A 69-residue minibinder against a Parashewanella N-acetyltransferase

The starting design is a small helical protein that lays its first and third helices against a largely helical face of the enzyme. Structures and binding outcomes here all come from computation, not experiment.

Target sequence: MPDLMYREAKTQDWNFINLLNVNELKEHLNALWPYQNDRDQLSRIKRSKFYQCHSKIITYQDVDIGYISMKNTDTELVIEEFVLWYDDDEDEIATSVIEQLIIEPLTSGAQVISKARLNHPQIEVYERLGFRRYLETENRVYLRKII

Starting binder: MKGLQDMTPEELKQFLPELEQFLRDNGNLDSEENRAKFERFADELWAAYQAGASEKELMKMLNRFLRSV

The binder's Phe15, Leu19, Phe22, Met59, Leu62 and Leu66 cover a hydrophobic patch formed by the target's Phe16, Leu19, Val22, Trp33, Val63 and Trp85. The binder's N-terminal loop also rests on that Trp85, while its Asp25 and Arg67 form salt bridges with the target's Arg39 and Asp64. Each variant changes the binder and is compared with the baseline, the best design so far.

With M1K, E55D and M59I, interaction with the target is predicted to be strongly disfavoured. No reliable pose emerges. Both methionines lay against the target's Trp85, which Glu55 only grazed, so losing their flexible, nonpolar cover is a plausible cause.

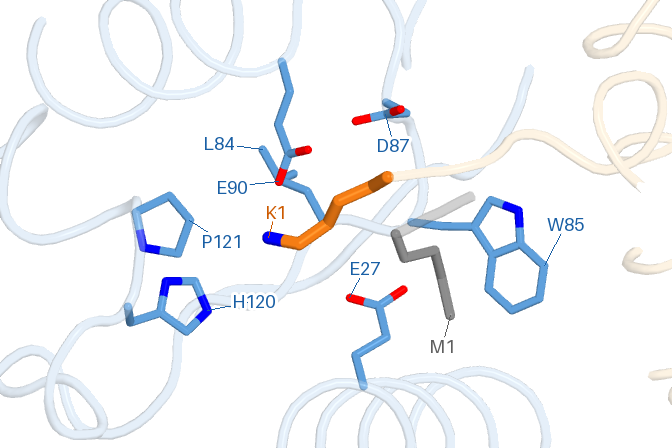
M1K laid onto the earlier pose near the target's Glu27 and Trp85, with the old side chain gray, the new one orange and target residues blue. Only one of the repeated predictions is pictured each time, with dashes for its possible hydrogen bonds; some don't hold up in repeat predictions, and the text doesn't count them.

Per the model, binding after E18R, N26D and E55N moves upward. Arg18 stays against the target's Trp33 but loses the glutamate's hydrogen bond, and Asp26 remains peripheral. Asn55 gains a hydrogen bond to the target's Asp87, a likelier partner for an amide than for another acid. All three changes enter the baseline.

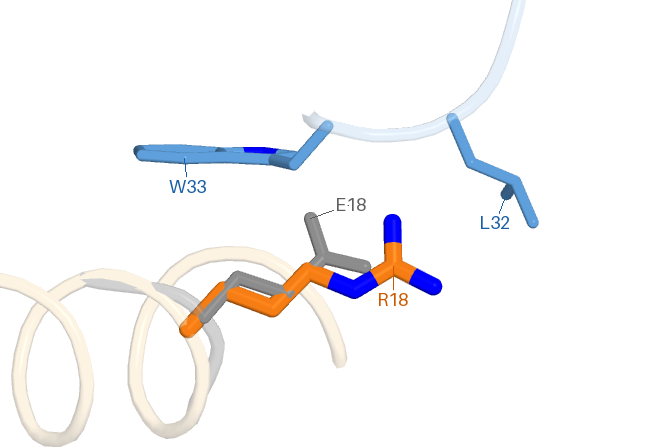
E18R beside the target's Leu32 and Trp33.

Next come F15Q, R18W and K60A, predicted to bind more loosely. Trp18 reaches more of the target's hydrophobic patch, but Gln15 trades aromatic contact with the target's Trp33 and Trp85 for a hydrogen bond to its Lys26. Ala60 largely lets go of the target's Asp62 and Val63. These losses apparently outweigh the gain.

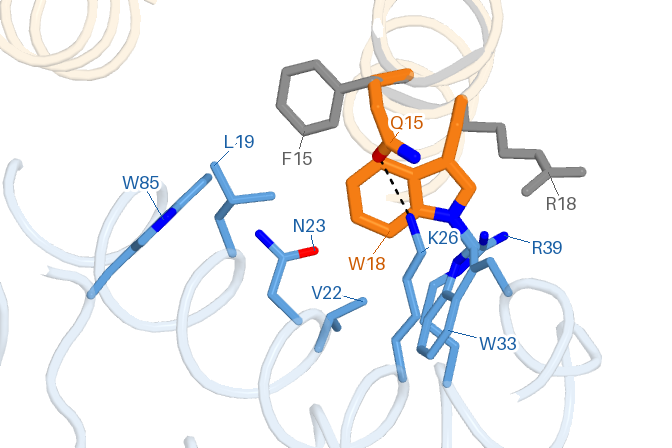
R18W and F15Q near the target's Leu19, Lys26, Trp33 and Trp85.

Swapped into the baseline, F15L, N55H and N63K sharply impair predicted binding. The binder has no dependable placement. The changes remove the ring against the target's Trp33 and Trp85 and the amides bonded to its Asp87 and Asp64 backbone, and any could matter.

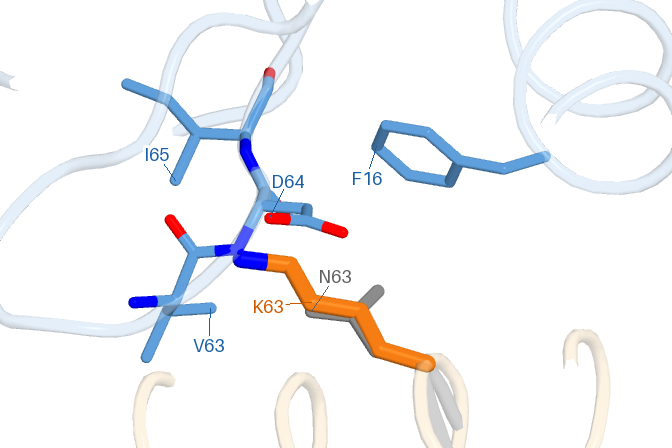
N63K laid onto the earlier pose, by the target's Phe16 and Asp64.

Under L4D, N28P and N55Q, the modelled interaction is disfavoured. Asp4 abandons the target's Trp85, Pro28 cannot keep the hydrogen bond to its Asn15, and Gln55 loses its Asp87. The pose shifts and the binder's Met1 comes away, suggesting that the N-terminal loop needs a nonpolar anchor.

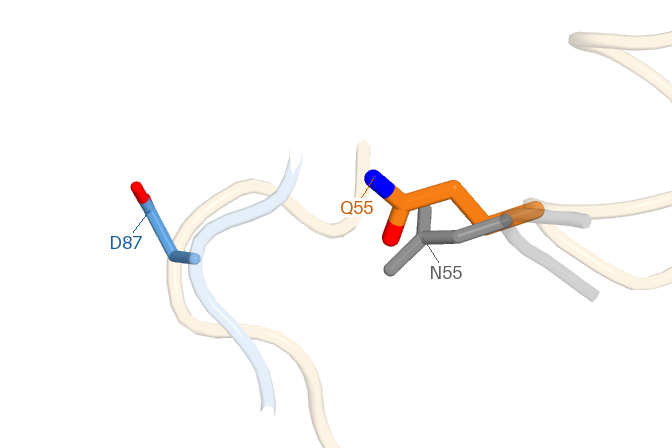
N55Q and the target's Asp87.

Predicted binding after D25Y, N55Y and L66I falls steeply. There is no trustworthy pose to inspect. Tyr25 cannot supply a salt bridge to the target's Arg39, Tyr55 replaces the partner of its Asp87, and Ile66 alters the side chain against its Asn15 and Phe16.

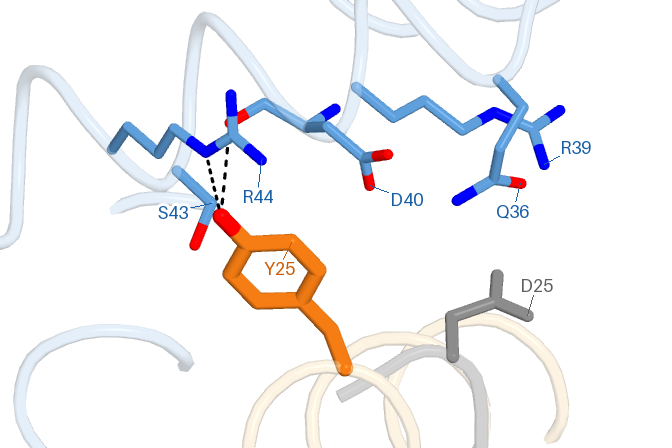
D25Y near the target's Gln36, Arg39 and Asp40.

The variant with M1S, F22Y and N63R is probably far looser than the baseline, by prediction. Again the binder fails to settle. Serine offers little of Met1's reach to the target's Trp85, tyrosine adds a hydroxyl to a ring seated on its Leu19 and Val22, and arginine replaces the amide bonded to its Asp64 backbone.

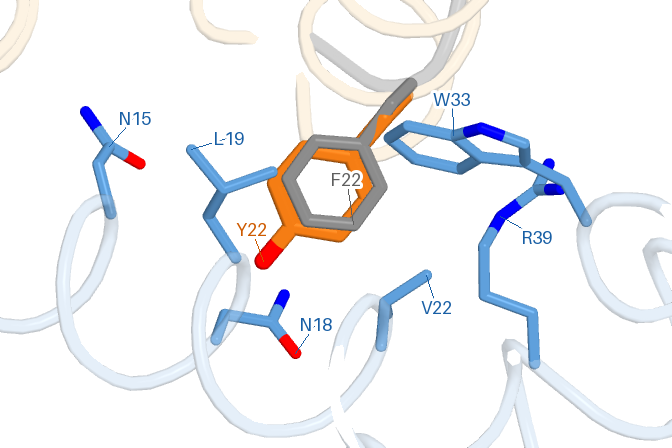
F22Y laid onto the earlier pose, among the target's Leu19, Val22 and Trp33.

Introducing F22Y, D25E and L66I impairs computed binding. Tyr22 leaves the hydrophobic patch and keeps only the target's Arg39, perhaps because the hydroxyl is hard to bury. Glu25 loses the salt bridge to that arginine. Ile66 adds contact with the target's Leu19 but gives up the backbone hydrogen bond to its Asn15.

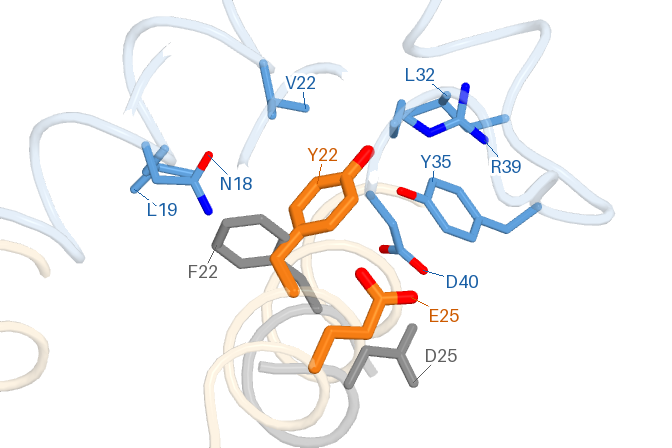
F22Y and D25E near the target's Leu19, Val22 and Arg39.

With K2Y, F22I and L23Y, the interaction is expected to be heavily disfavoured. Tyr2 preserves a backbone hydrogen bond to the target's Trp85, and Tyr23 adds one to its Asn15 backbone. Ile22, however, retains only the target's Val22, so a short, branched side chain may not span this surface.

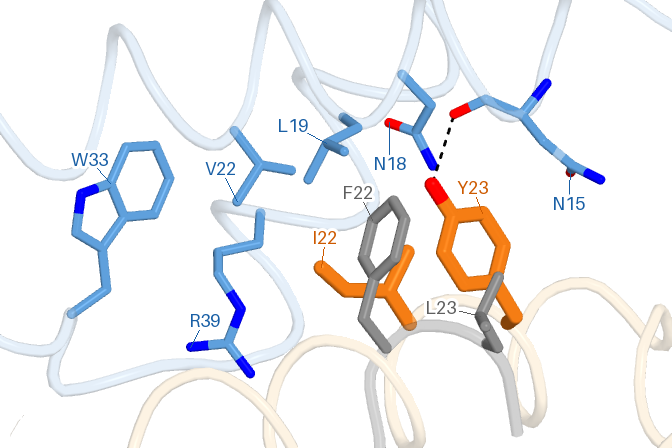
F22I and L23Y by the target's Asn15, Leu19 and Val22.

In the model, D25L, R67Q and V69T move binding downward. Gln67 and Thr69 make hydrogen bonds to the target's Asp13 and Asn15, but the salt bridges from binder positions 25 and 67 disappear, as does the backbone bond from the binder's Leu66. The neutral bonds seem an insufficient replacement.

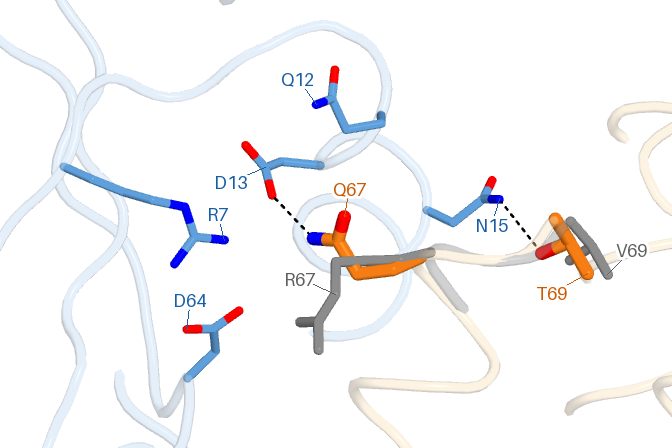
R67Q and V69T near the target's Asp13, Asn15 and Asp64.

For F15L, L62I and L66F, the prediction is much looser binding. Phe66 picks up the target's Leu19, but Leu15 and Ile62 withdraw from its Trp85, and the binder's Leu19 and Phe22 lose the target's Leu19. The hydrophobic centre appears to fit less well, although every new side chain is nonpolar.

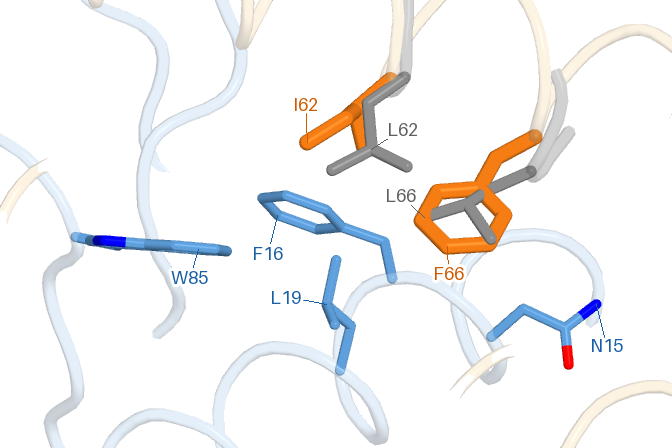
L66F and L62I by the target's Phe16, Leu19 and Trp85.

Placed in the baseline, G3R, F22M and L62N boost predicted binding. Arg3 gains contact with the target's Tyr86. Met22 gives up the target's Trp33 and Arg39 but keeps its Asn18, Leu19 and Val22. Asn62 only brushes the patch that leucine covered, and Asn55 loses the target's Asp87. In this pose the binder's Asp26 hydrogen-bonds to the target's Trp14, Asn18 and Ser43 and pairs with its Arg47, which may contribute. All three changes carry forward.

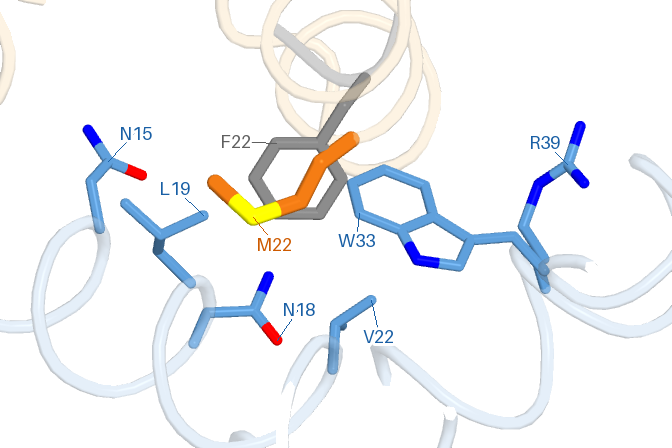
F22M among the target's Asn18, Leu19 and Val22.

Under the reversions R18E, M22F and D26N, the computed interaction is strongly disfavoured. Glu18 turns a repulsion with the target's Lys26 into a salt bridge, and Phe22 keeps methionine's partners. The visible loss is at Asn26, which holds only the target's Ser43, though these contacts may not explain so large a drop.

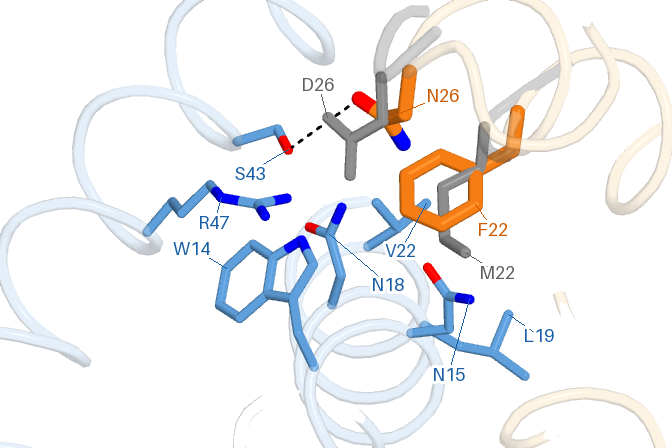
M22F and D26N near the target's Leu19, Ser43 and Arg47.

Modelled binding after R18I, L23F and N62A drops sharply. Ile18 moves from the target's Lys26 to its Trp33 and Arg39, Phe23 stays against its Asn15, and Ala62 remains marginal. Elsewhere the binder's Arg3, Asp26 and Met59 lose the target's Tyr86, Ser43 and Val63, respectively, hinting at poorer overall seating.

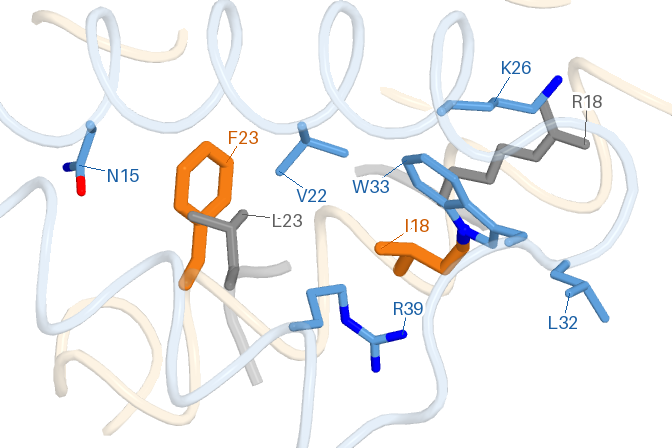
R18I and L23F near the target's Asn15, Lys26 and Trp33.

The R3F, D25N and D26E variant comes out as probably looser in the model. Phe3 adds the target's Ile65 and Trp85, and Glu26 keeps all of aspartate's bonds. Asn25 forfeits the salt bridge to the target's Arg39, making it the likeliest cause.

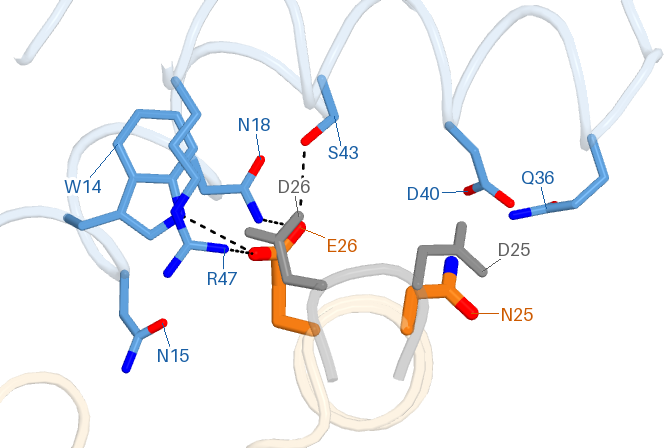
D26E and D25N near the target's Asp40, Ser43 and Arg47.

Swapping in L19D, D25E and M59H greatly impairs expected binding. Glu25 keeps the bridge to the target's Arg39 here, and His59 retains its Val63 and Trp85. Asp19 all but loses the target's Leu19, and placing a charge at this hydrophobic centre is probably costly.

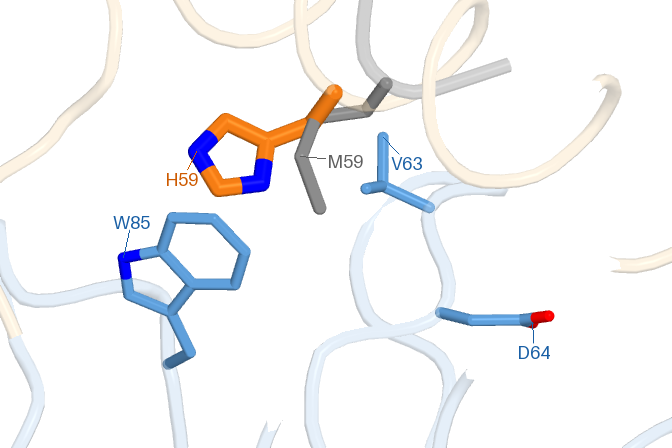
M59H beside the target's Val63 and Trp85.

With R3K, D26H and K60H, the predicted interaction is essentially unaffected. Lys3 still meets the target's Tyr86, and His60 hydrogen-bonds to its Asp62 backbone. His26 keeps the target's Asn18 and Ser43 nearby but loses its Trp14 and Arg47, so that salt bridge seems dispensable in this combination. The baseline stays.

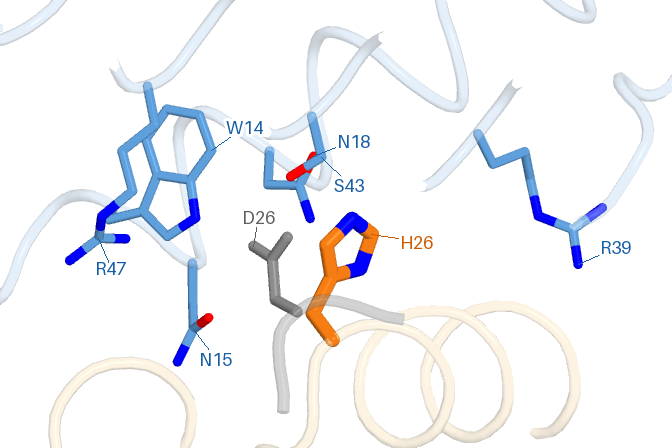
D26H near the target's Asn18, Ser43 and Arg47.

The best design therefore carries G3R, E18R, F22M, N26D, E55N and L62N. It has a confidently modelled interface and is predicted to bind far better than the start.

Final binder: MKRLQDMTPEELKQFLPRLEQMLRDDGNLDSEENRAKFERFADELWAAYQAGASNKELMKMNNRFLRSV

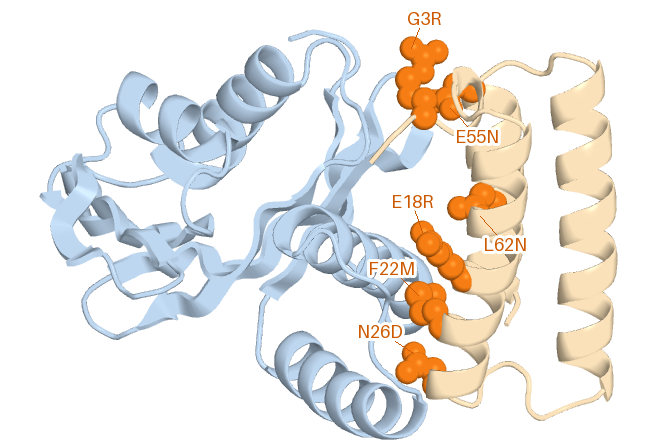
The final complex, with the target pale blue, the binder pale orange and side chains that differ from the start as orange spheres.

Since changes always came in groups, the preferences at single positions are inferences. The predictions favour nonpolar cover for the target's Phe16, Leu19, Val22, Val63 and Trp85, supplied by the binder's Met1, Leu4, Phe15, Leu19, Met59 and Leu66, with methionine or phenylalanine at position 22. Around that centre they favour binder Asp25 facing the target's Arg39, a hydrogen-bonding residue such as aspartate at binder position 26 facing its Asn18 and Ser43, and a long side chain at binder position 3 against its Tyr86. The binder's Asn28, Asn63 and Arg67 are worth retaining, while position 62 tolerates asparagine. They argue against charges at binder positions 1, 4 and 19, replacing Phe15, tyrosine or isoleucine at 22, and removing the acid at 25.